A minibinder for a Bradyrhizobium helix-turn-helix regulator

A phenylalanine sits on a loop at the binding site of our target, a helix-turn-helix transcriptional regulator from Bradyrhizobium. Its aromatic ring belongs to a largely helical surface that mixes leucines with charged and polar side chains. Every structure and outcome here is a computational prediction, and none comes from an assay.

The target sequence: MSAVAAAHLNAALDHVAARFWDPKLSVAAVAREVGISPRYLQRLLVTTGPSFTARVTELRLQRALTLLTGPCDNKRTISDIALEAGFTDISHFNRLFRSRFGDTPRGVRGPG

The starting binder, a 76-residue minibinder: EERERRREELKREFLRLLEELKEAIENNDPEKAEEAFIEFVTLYWKYPDNEELKELVEMAISYLIMKKRRRRRRKR

In silico complex, binder last:
């Protein structure tokens, strides 16, 4: 991978890491911030790892896991945690979470 | 063989981040735990096709889950 391509990848990943919680985050917005076309960014991401959507989903799932495994906070519902991580579809979040971590969000949070 | 030094430097960075994650979990500092973990995953993605880093990422996930399930270890 060229030094220029590596710099673009690093910049794009830094932007994703800073904003994945925003449900409006898009490949077009990140590409604009980096100064490259969305098509180039999409190709750069899929040739070096997961797609844009897959990377954003992974970070959102990790935030949800962190929120679920942190200090006890019974005021926050599973839906609240999903929204805070950047998900807008709770049913989709539940399926993705179980698929990624092998247990439901309620199961990971522990016995109530 | 020639890339051994690069691999060791990168592994050292990941192990440092892993220690930061463990300390944050032990201190009940979810904000620090999240920071360390995001650095983990993002760094992993900057070095594609590195199976050693994938293994370290899975260890970091296990530590997060293990804290919730450490009841078995501490409740005996």
């Amino acid at each position: 991978m060229s030094a220029v391509a590596a710099a673009h990848l690093n910049a794009a990943l830094d932007h994703v890491a800073a904003r994945f919680w925003d449900p409006k985050l898009s490949v077009a917005a990140v590409a604009r911030e980096v100064g490259i076309s969305p098509r180039y960014l999409q190709r750069l991401l899929v040739t070096t790892g997961p797609s844009f959507t897959a990377r954003v989903t992974e970070l959102r799932l990790q935030r949800a896991l962190t929120l679920l495994t942190g200090p006890c906070d019974n005021k926050r519902t599973i839906s609240d945690i999903a929204l805070e991580a950047g998900f807008t579809d709770i049913s989709h979040f539940n399926r993705l979470f179980r698929s990624r971590f092998g247990d439901t969000p309620r199961g990971v949070r522990g016995p109530g | 063989e020639e890339r051994e030094r690069r691999r060791e430097e990168l592994k050292r960075e990941f192990l440092r981040l892993l220690e930061e994650l463990k300390e944050a979990i032990e201190n009940n500092d979810p904000e620090k735990a999240e920071e360390a973990f995001i650095e983990f995953v993002t760094l992993y993605w900057k070095y594609p096709d590195n199976e050693e880093l994938k293994e370290l990422v899975e260890m970091a996930i296990s530590y997060l889950i293990m804290k919730k399930r450490r009841r078995r270890r501490r409740k005996r």

The binder faces the target mainly with its second and third helices. A script chooses substitutions in the binder, and each mutant is compared with the incumbent, the best design so far. Substitutions arrive in pairs, so we must be careful about assigning credit.

1. How would you describe the impact on binding of Ile38 to Thr and Trp45 to His, both in helix 2? Negligible, most likely, so the incumbent stays. The smaller threonine gives up isoleucine's contact with target Phe20. Trp45 lies against target Leu13, Arg55, Glu58 and Leu59; histidine keeps the leucines, reaches Val16 and hydrogen-bonds to the backbone of Leu13. The binder shifts as it settles, and the new contacts may offset those lost.

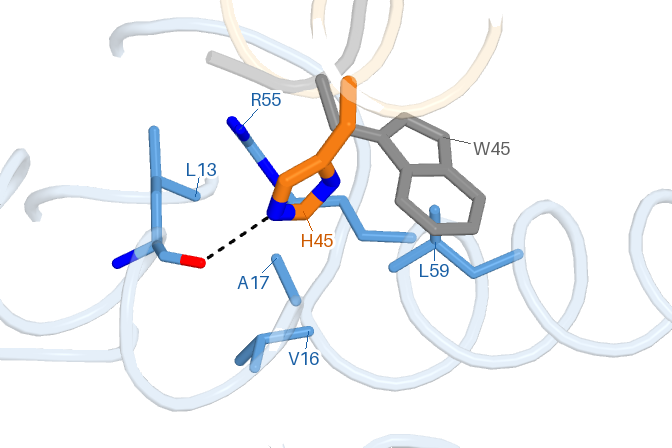
Trp45 to His near target Leu13, Val16 and Leu59, with the old binder overlaid on the new pose, the old side chain gray, the new one orange and target residues blue. In every panel, a dashed line is a polar contact in that particular model; the text follows the consensus of the predictions, so the two can differ.

2. What do you predict for target engagement after Phe37 to Asp and Lys46 to Gln? Probably weaker engagement. In the incumbent, Phe37 rests on target Gln62, while Lys46 touches target Asn10 and Leu13 and forms a salt bridge with Asp14. The mutant cannot be placed reliably, so its contacts are unknown, but removing an aromatic face and a paired positive charge could both be costly.

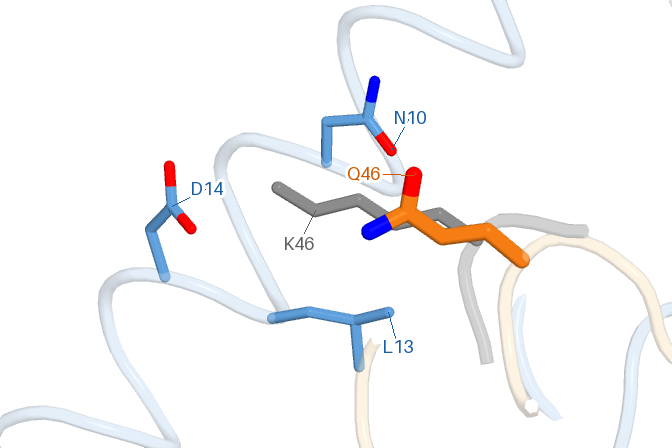
Lys46 to Gln beside target Asn10, Leu13 and Asp14.

3. Up, down or flat: binding after Glu34 to Gln and Lys46 to Trp? Down, by prediction. Glu34, in helix 2, touches target Thr66 and pairs with Arg63, just as Lys46 pairs with target Asp14. Neutral replacements can form neither salt bridge. That is a plausible cause, though the mutant has no dependable placement to check it against.

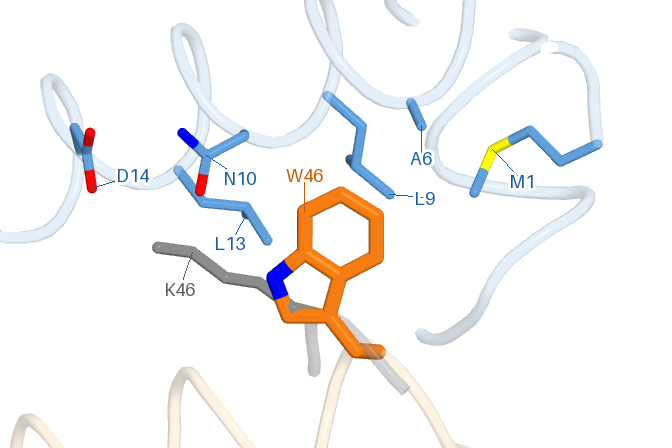
Lys46 to Trp with target residues including Leu9, Asn10, Leu13 and Asp14.

4. If Trp45 to Glu and Lys46 to Gln went into the binder, would the complex be more or less stable? Much less stable, we expect. No trustworthy binding arrangement emerges. Reasoning from the incumbent, a carboxylate would replace the broad ring lying on target Leu13 and Leu59, close to the target's acidic Glu58, while the neighboring position would lose its charge pairing with Asp14.

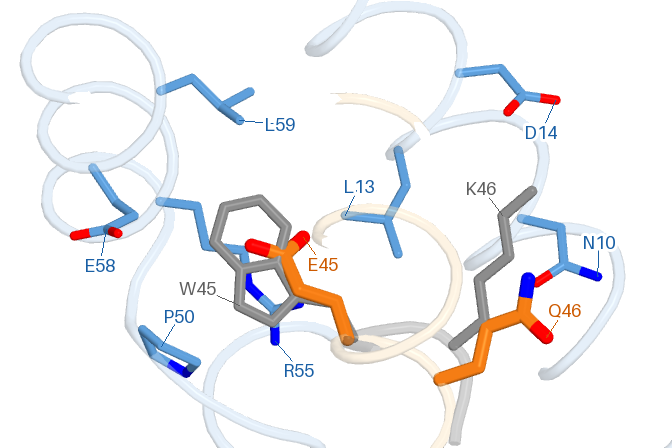
Trp45 to Glu and Lys46 to Gln, overlaid on the earlier design's pose, near target Leu13, Asp14, Glu58 and Leu59.

5. Do Pro48 to Ala and Ile61 to Val confer improved recognition of the target? No, predicted recognition worsens. Pro48, in a loop, rests against target Thr48, which alanine only grazes. In helix 3, Ile61 touches target Gln62 and Phe101, whereas valine, one carbon smaller, keeps only Phe101. Both substitutions trim nonpolar surface, which probably loosens the fit.

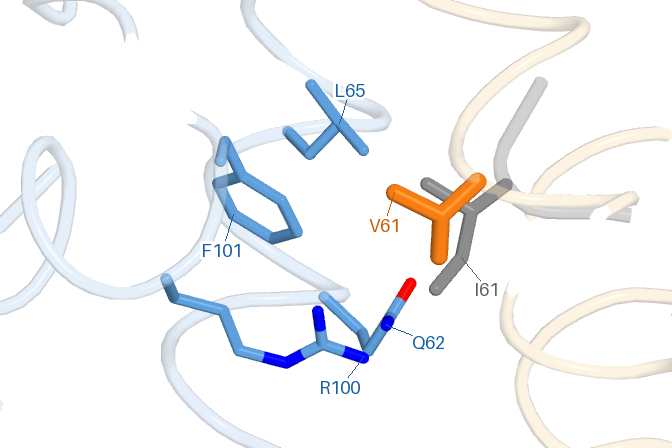
Ile61 to Val near target Gln62, Leu65, Arg100 and Phe101.

6. What impact on binding would you expect from Trp45 to Asn and Lys46 to Arg? Negative, most likely. Of tryptophan's partners, the small, polar asparagine retains only target Leu13. Arginine preserves the salt bridge with target Asp14 and hydrogen-bonds to Asn10. The binder also shifts, drawing Ile38 off target Phe20. Losing the ring looks the likelier cause, although the pair cannot be separated.

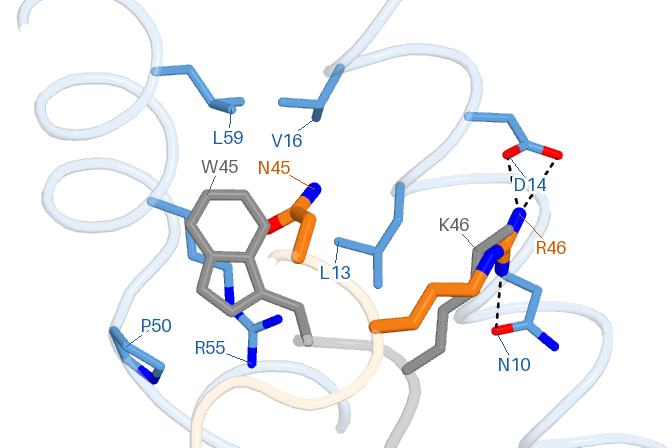
Trp45 to Asn and Lys46 to Arg near target Asn10, Leu13, Asp14 and Leu59.

7. What follows for target engagement from Ile61 to Leu and Leu64 to Phe, both in helix 3? Probably no real change, and the incumbent stays. Ile61 touches target Gln62 and Phe101, and Leu64 touches target Leu65, yet neither replacement makes a lasting contact. Binder Arg69 also loses its salt bridge with target Asp103. The contacts do not explain why these losses are tolerated.

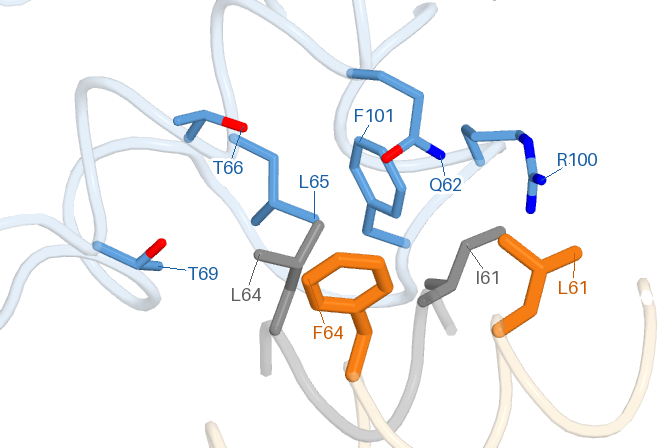
Ile61 to Leu and Leu64 to Phe near target Gln62, Leu65, Thr69 and Phe101.

8. Does binding go up, go down or stay flat after Pro48 to Ile and Ile61 to Asp? Far down, in the prediction, with no reliable placement for the mutant. Isoleucine removes the rigid proline that meets target Thr48. Aspartate puts a charge where a hydrocarbon meets target Phe101, and burying a carboxylate there would probably be expensive. Position 61 fares better in the mutants carrying valine or leucine.

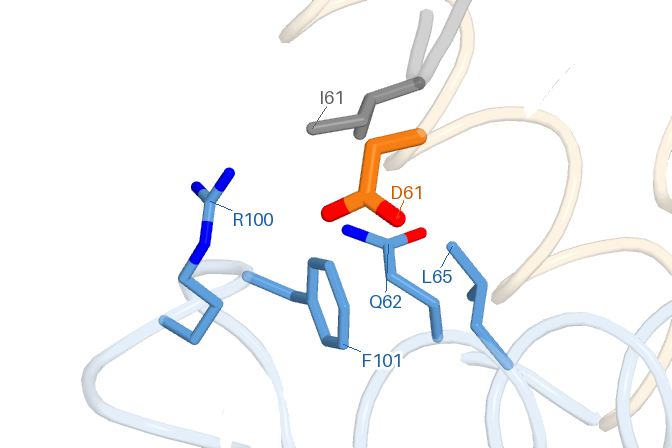
Ile61 to Asp, overlaid on the earlier design's pose, near target Gln62, Leu65 and Phe101.

9. With Lys46 to Arg and Arg69 to Lys in the binder, would the complex be more or less stable? More stable, as modelled, and this mutant becomes the incumbent. Arg46 keeps lysine's contacts with target Asn10, Leu13 and Asp14, and its guanidinium group suits the added hydrogen bond to Asn10. In helix 3, Lys69 maintains the salt bridge with target Asp103, while binder Leu64 gains contact with target Thr69. Keeping both charges while adding contacts may explain the gain.

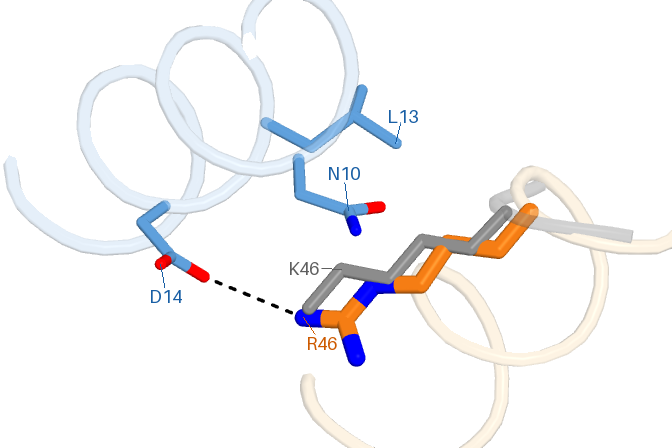
Lys46 to Arg beside target Asn10, Leu13 and Asp14.

10. Do Ala33 to Tyr and Arg76 to Gln improve recognition of the target? Yes, predicted recognition improves, and both are carried forward. In helix 2, alanine scarcely reaches target Thr66, whereas tyrosine lays its ring against it. At the binder's tail, Arg76 has no lasting partner and glutamine merely brushes target Pro111. The added aromatic surface is the more plausible contributor, despite losses elsewhere, including a hydrogen bond from Arg46 to target Asn10.

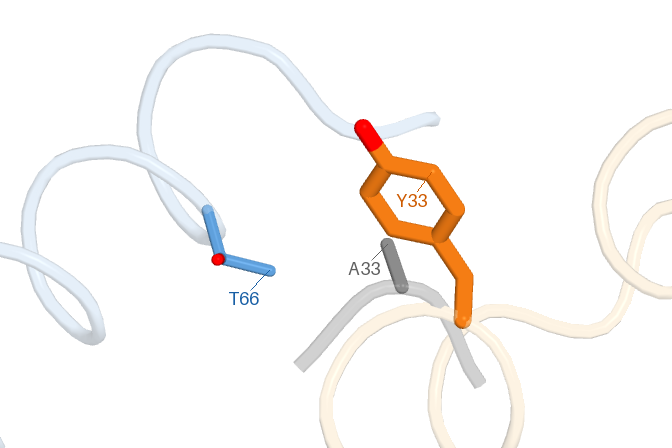
Ala33 to Tyr beside target Thr66.

11. How would you describe the effect on binding of Glu34 to Asp and Arg46 to Lys? Strongly negative, most likely, although both preserve charge. Asp34 still pairs with target Arg63 and hydrogen-bonds to Thr66. Lys46 touches target Asn10 and Leu13, but lacks arginine's salt bridge with Asp14 and its hydrogen bond to the Asn10 backbone. Lysine does reach Asp14 in the starting design, so the loss seems to depend on the surrounding geometry.

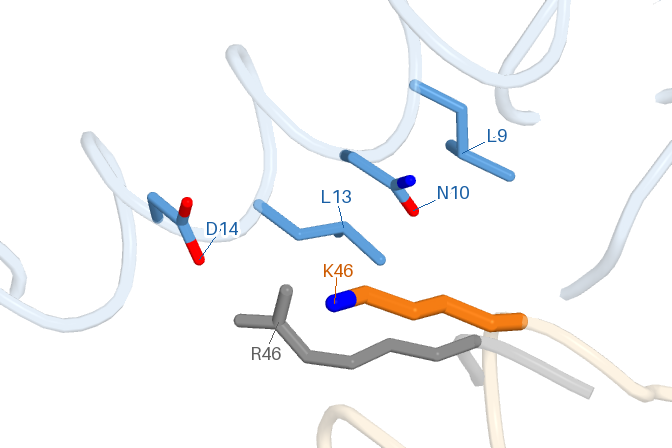
Arg46 to Lys near target Leu9, Asn10, Leu13 and Asp14.

12. What is your forecast for target engagement after Glu34 to Arg and Phe37 to Leu? Probably much weaker engagement. The salt bridge with target Arg63 gives way to two positive charges close together. Phe37, which in this incumbent rests on target Leu65, becomes a smaller side chain touching Thr66. Repulsion is the obvious suspect, though the missing ring may contribute.

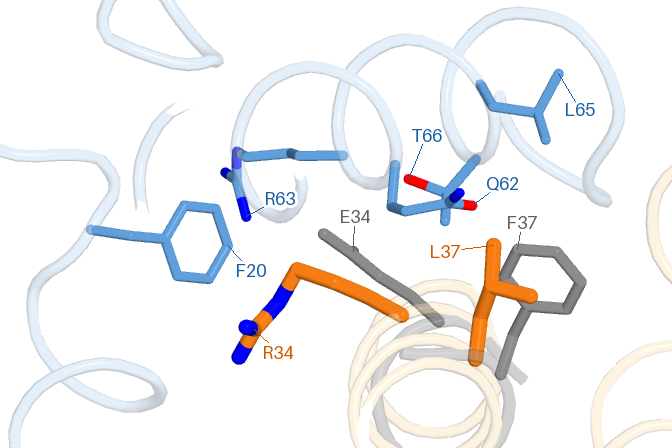
Glu34 to Arg and Phe37 to Leu near target Arg63, Leu65 and Thr66.

13. Up, down or flat: binding after Arg46 to Tyr and Lys68 to Gln? Sharply down, we predict. Tyrosine still touches target Leu13, but loses the bonds to Asp14 and the Asn10 backbone, and binder Trp45 comes off Leu13. In helix 3, Lys68 lies along target Thr69 and Arg109, while the shorter glutamine keeps only Thr69. Both ends of the interface appear to suffer.

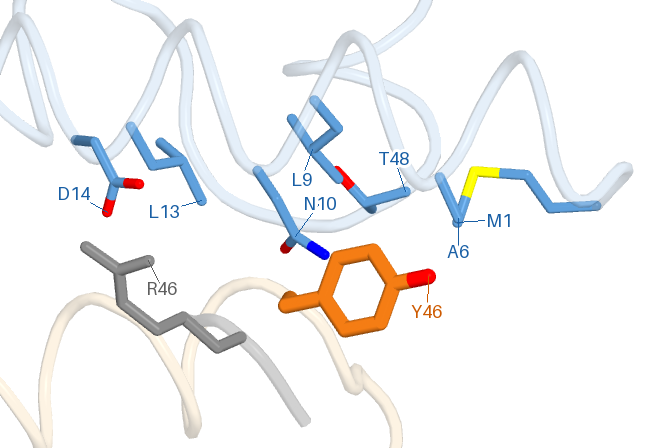
Arg46 to Tyr with target residues including Asn10, Leu13 and Asp14.

14. If Trp45 to His and Lys68 to Gln went in, would the complex gain or lose stability? It is expected to lose a great deal. Histidine again hydrogen-bonds to the backbone of target Leu13, but gives up Pro50, Arg55 and Glu58. Glutamine touches target Thr69 and Val108 and bonds to the Arg109 backbone, while binder Ile65 leaves target Phe101. Since His45 is tolerated in the first mutant, suspicion falls on Gln68, though the background differs too.

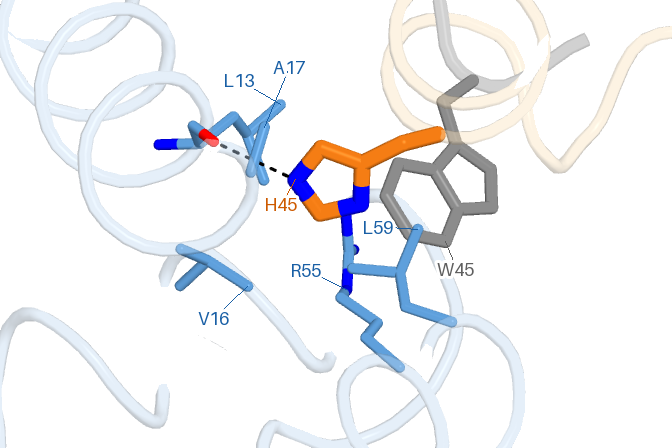
Trp45 to His, with the old binder overlaid on the new pose, near target Leu13, Val16, Arg55 and Leu59.

15. Do Ile38 to Arg and Arg72 to Ala confer better recognition? No, computed recognition worsens greatly. Ile38 here touches target Arg63, whereas arginine lies against Phe20, bringing a positive charge into the neighborhood of Arg63. Near the end of helix 3, Arg72 rests on target Gly110, but alanine only skims that stretch. An ill-suited charge, lost reach or both could be responsible.

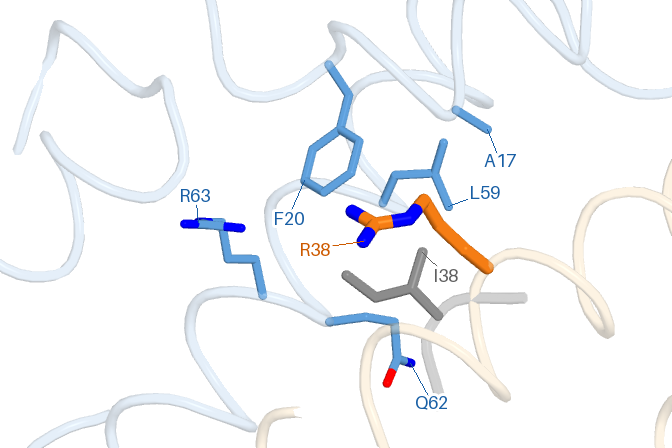
Ile38 to Arg near target Phe20, Leu59, Gln62 and Arg63.

16. What impact on binding do Arg6 to Lys and Phe37 to Gln have? Negative, most likely. Arg6, in helix 1, hardly meets target Met1 and Ala6, and lysine finds no stable partner. Gln37 trades the ring's contact with target Leu65 for a hydrogen bond to Thr66. That polar bond apparently fails to replace the aromatic surface, though the substitution is not isolated.

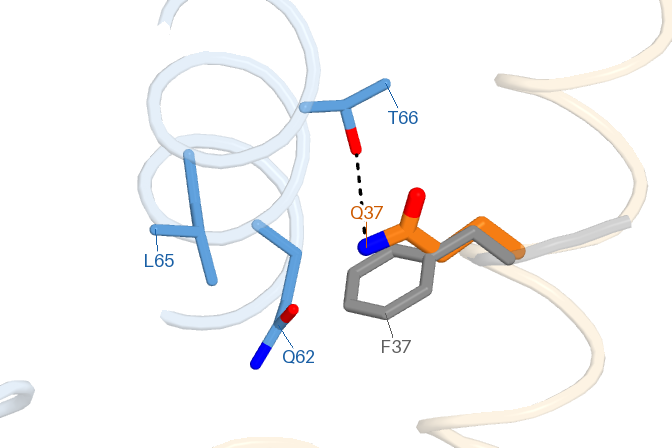
Phe37 to Gln near target Gln62, Leu65 and Thr66.

17. What do you predict for target engagement after Glu31 to Lys, in helix 2, and Val57 to Leu, in helix 3? Probably stronger engagement, making this the incumbent. Neither position has a lasting target contact before or after, so direct contacts offer no explanation. Elsewhere, Tyr33 gains a hydrogen bond to target Gln62 and Arg46 gains one to Asn10, while Pro48 leaves target Thr48. The substitutions may subtly adjust how the helices sit.

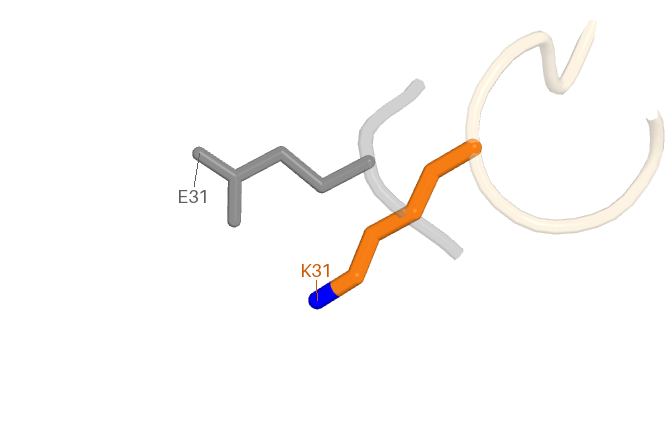
Glu31 to Lys, with no target residue near enough to be drawn.

18. Is binding up, down or flat after Phe37 to His and Lys68 to Gln? Far down, by prediction. Phe37 now spans target Glu58 and Gln62, and the smaller, more polar histidine keeps only Gln62. Gln68 retains target Thr69 but exchanges Arg109 for Val108. Every mutant carrying Gln68 falls steeply, which suggests that lysine's length or charge matters, although glutamine never appears alone.

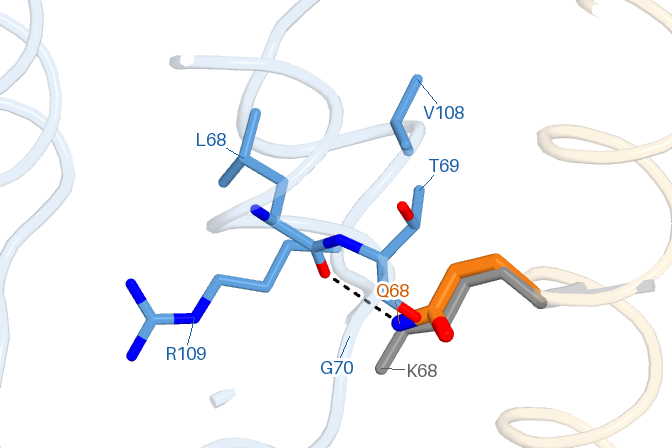
Lys68 to Gln near target Thr69, Val108 and Arg109.

The best design overall is mutant 17, which carries Glu31 to Lys, Ala33 to Tyr, Lys46 to Arg, Val57 to Leu, Arg69 to Lys and Arg76 to Gln. It is predicted to bind far better than the starting design, with a confidently modelled interface.

Its sequence: EERERRREELKREFLRLLEELKEAIENNDPKKYEEAFIEFVTLYWRYPDNEELKELLEMAISYLIMKKKRRRRRKQ

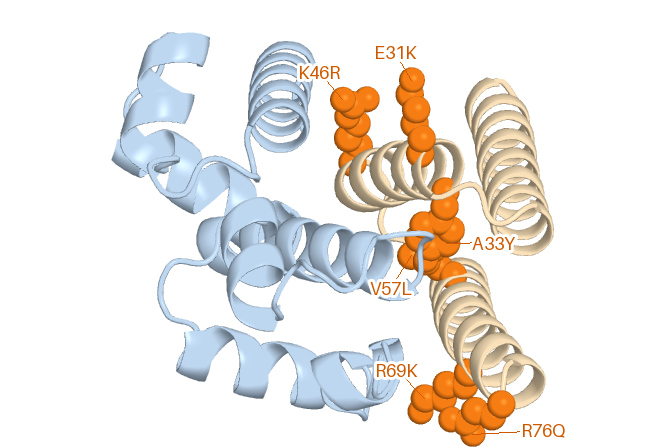
The whole final complex, with the target pale blue, the binder pale orange and side chains that differ from the start as orange spheres.

So what does this target want from a binder? Along helix 2, the predictions favor aromatic surface: Trp45 over target Leu13 and Leu59, Phe37 against Glu58 and Gln62, and Tyr33 hydrogen-bonded to Gln62, with Ile38 beside target Phe20. They favor matched charges around those rings, with Glu34 facing target Arg63 and Arg46 engaging Asp14 and Asn10.

Along helix 3, the favored design sets nonpolar side chains at 61, 64 and 65 against target Phe101, Leu65 and Thr69. Binder Glu58 pairs with target Arg100, and binder Lys69 with target Asp103. The long side chains of binder Lys68 and Arg72 reach the target's C-terminal stretch, from Gly107 to Gly110.

With the caution that every substitution has a companion, the predictions argue against acids at binder positions 37, 45 and 61, arginine at 34 or 38, a neutral residue at 46, glutamine at 68, and giving up the phenylalanine at 37.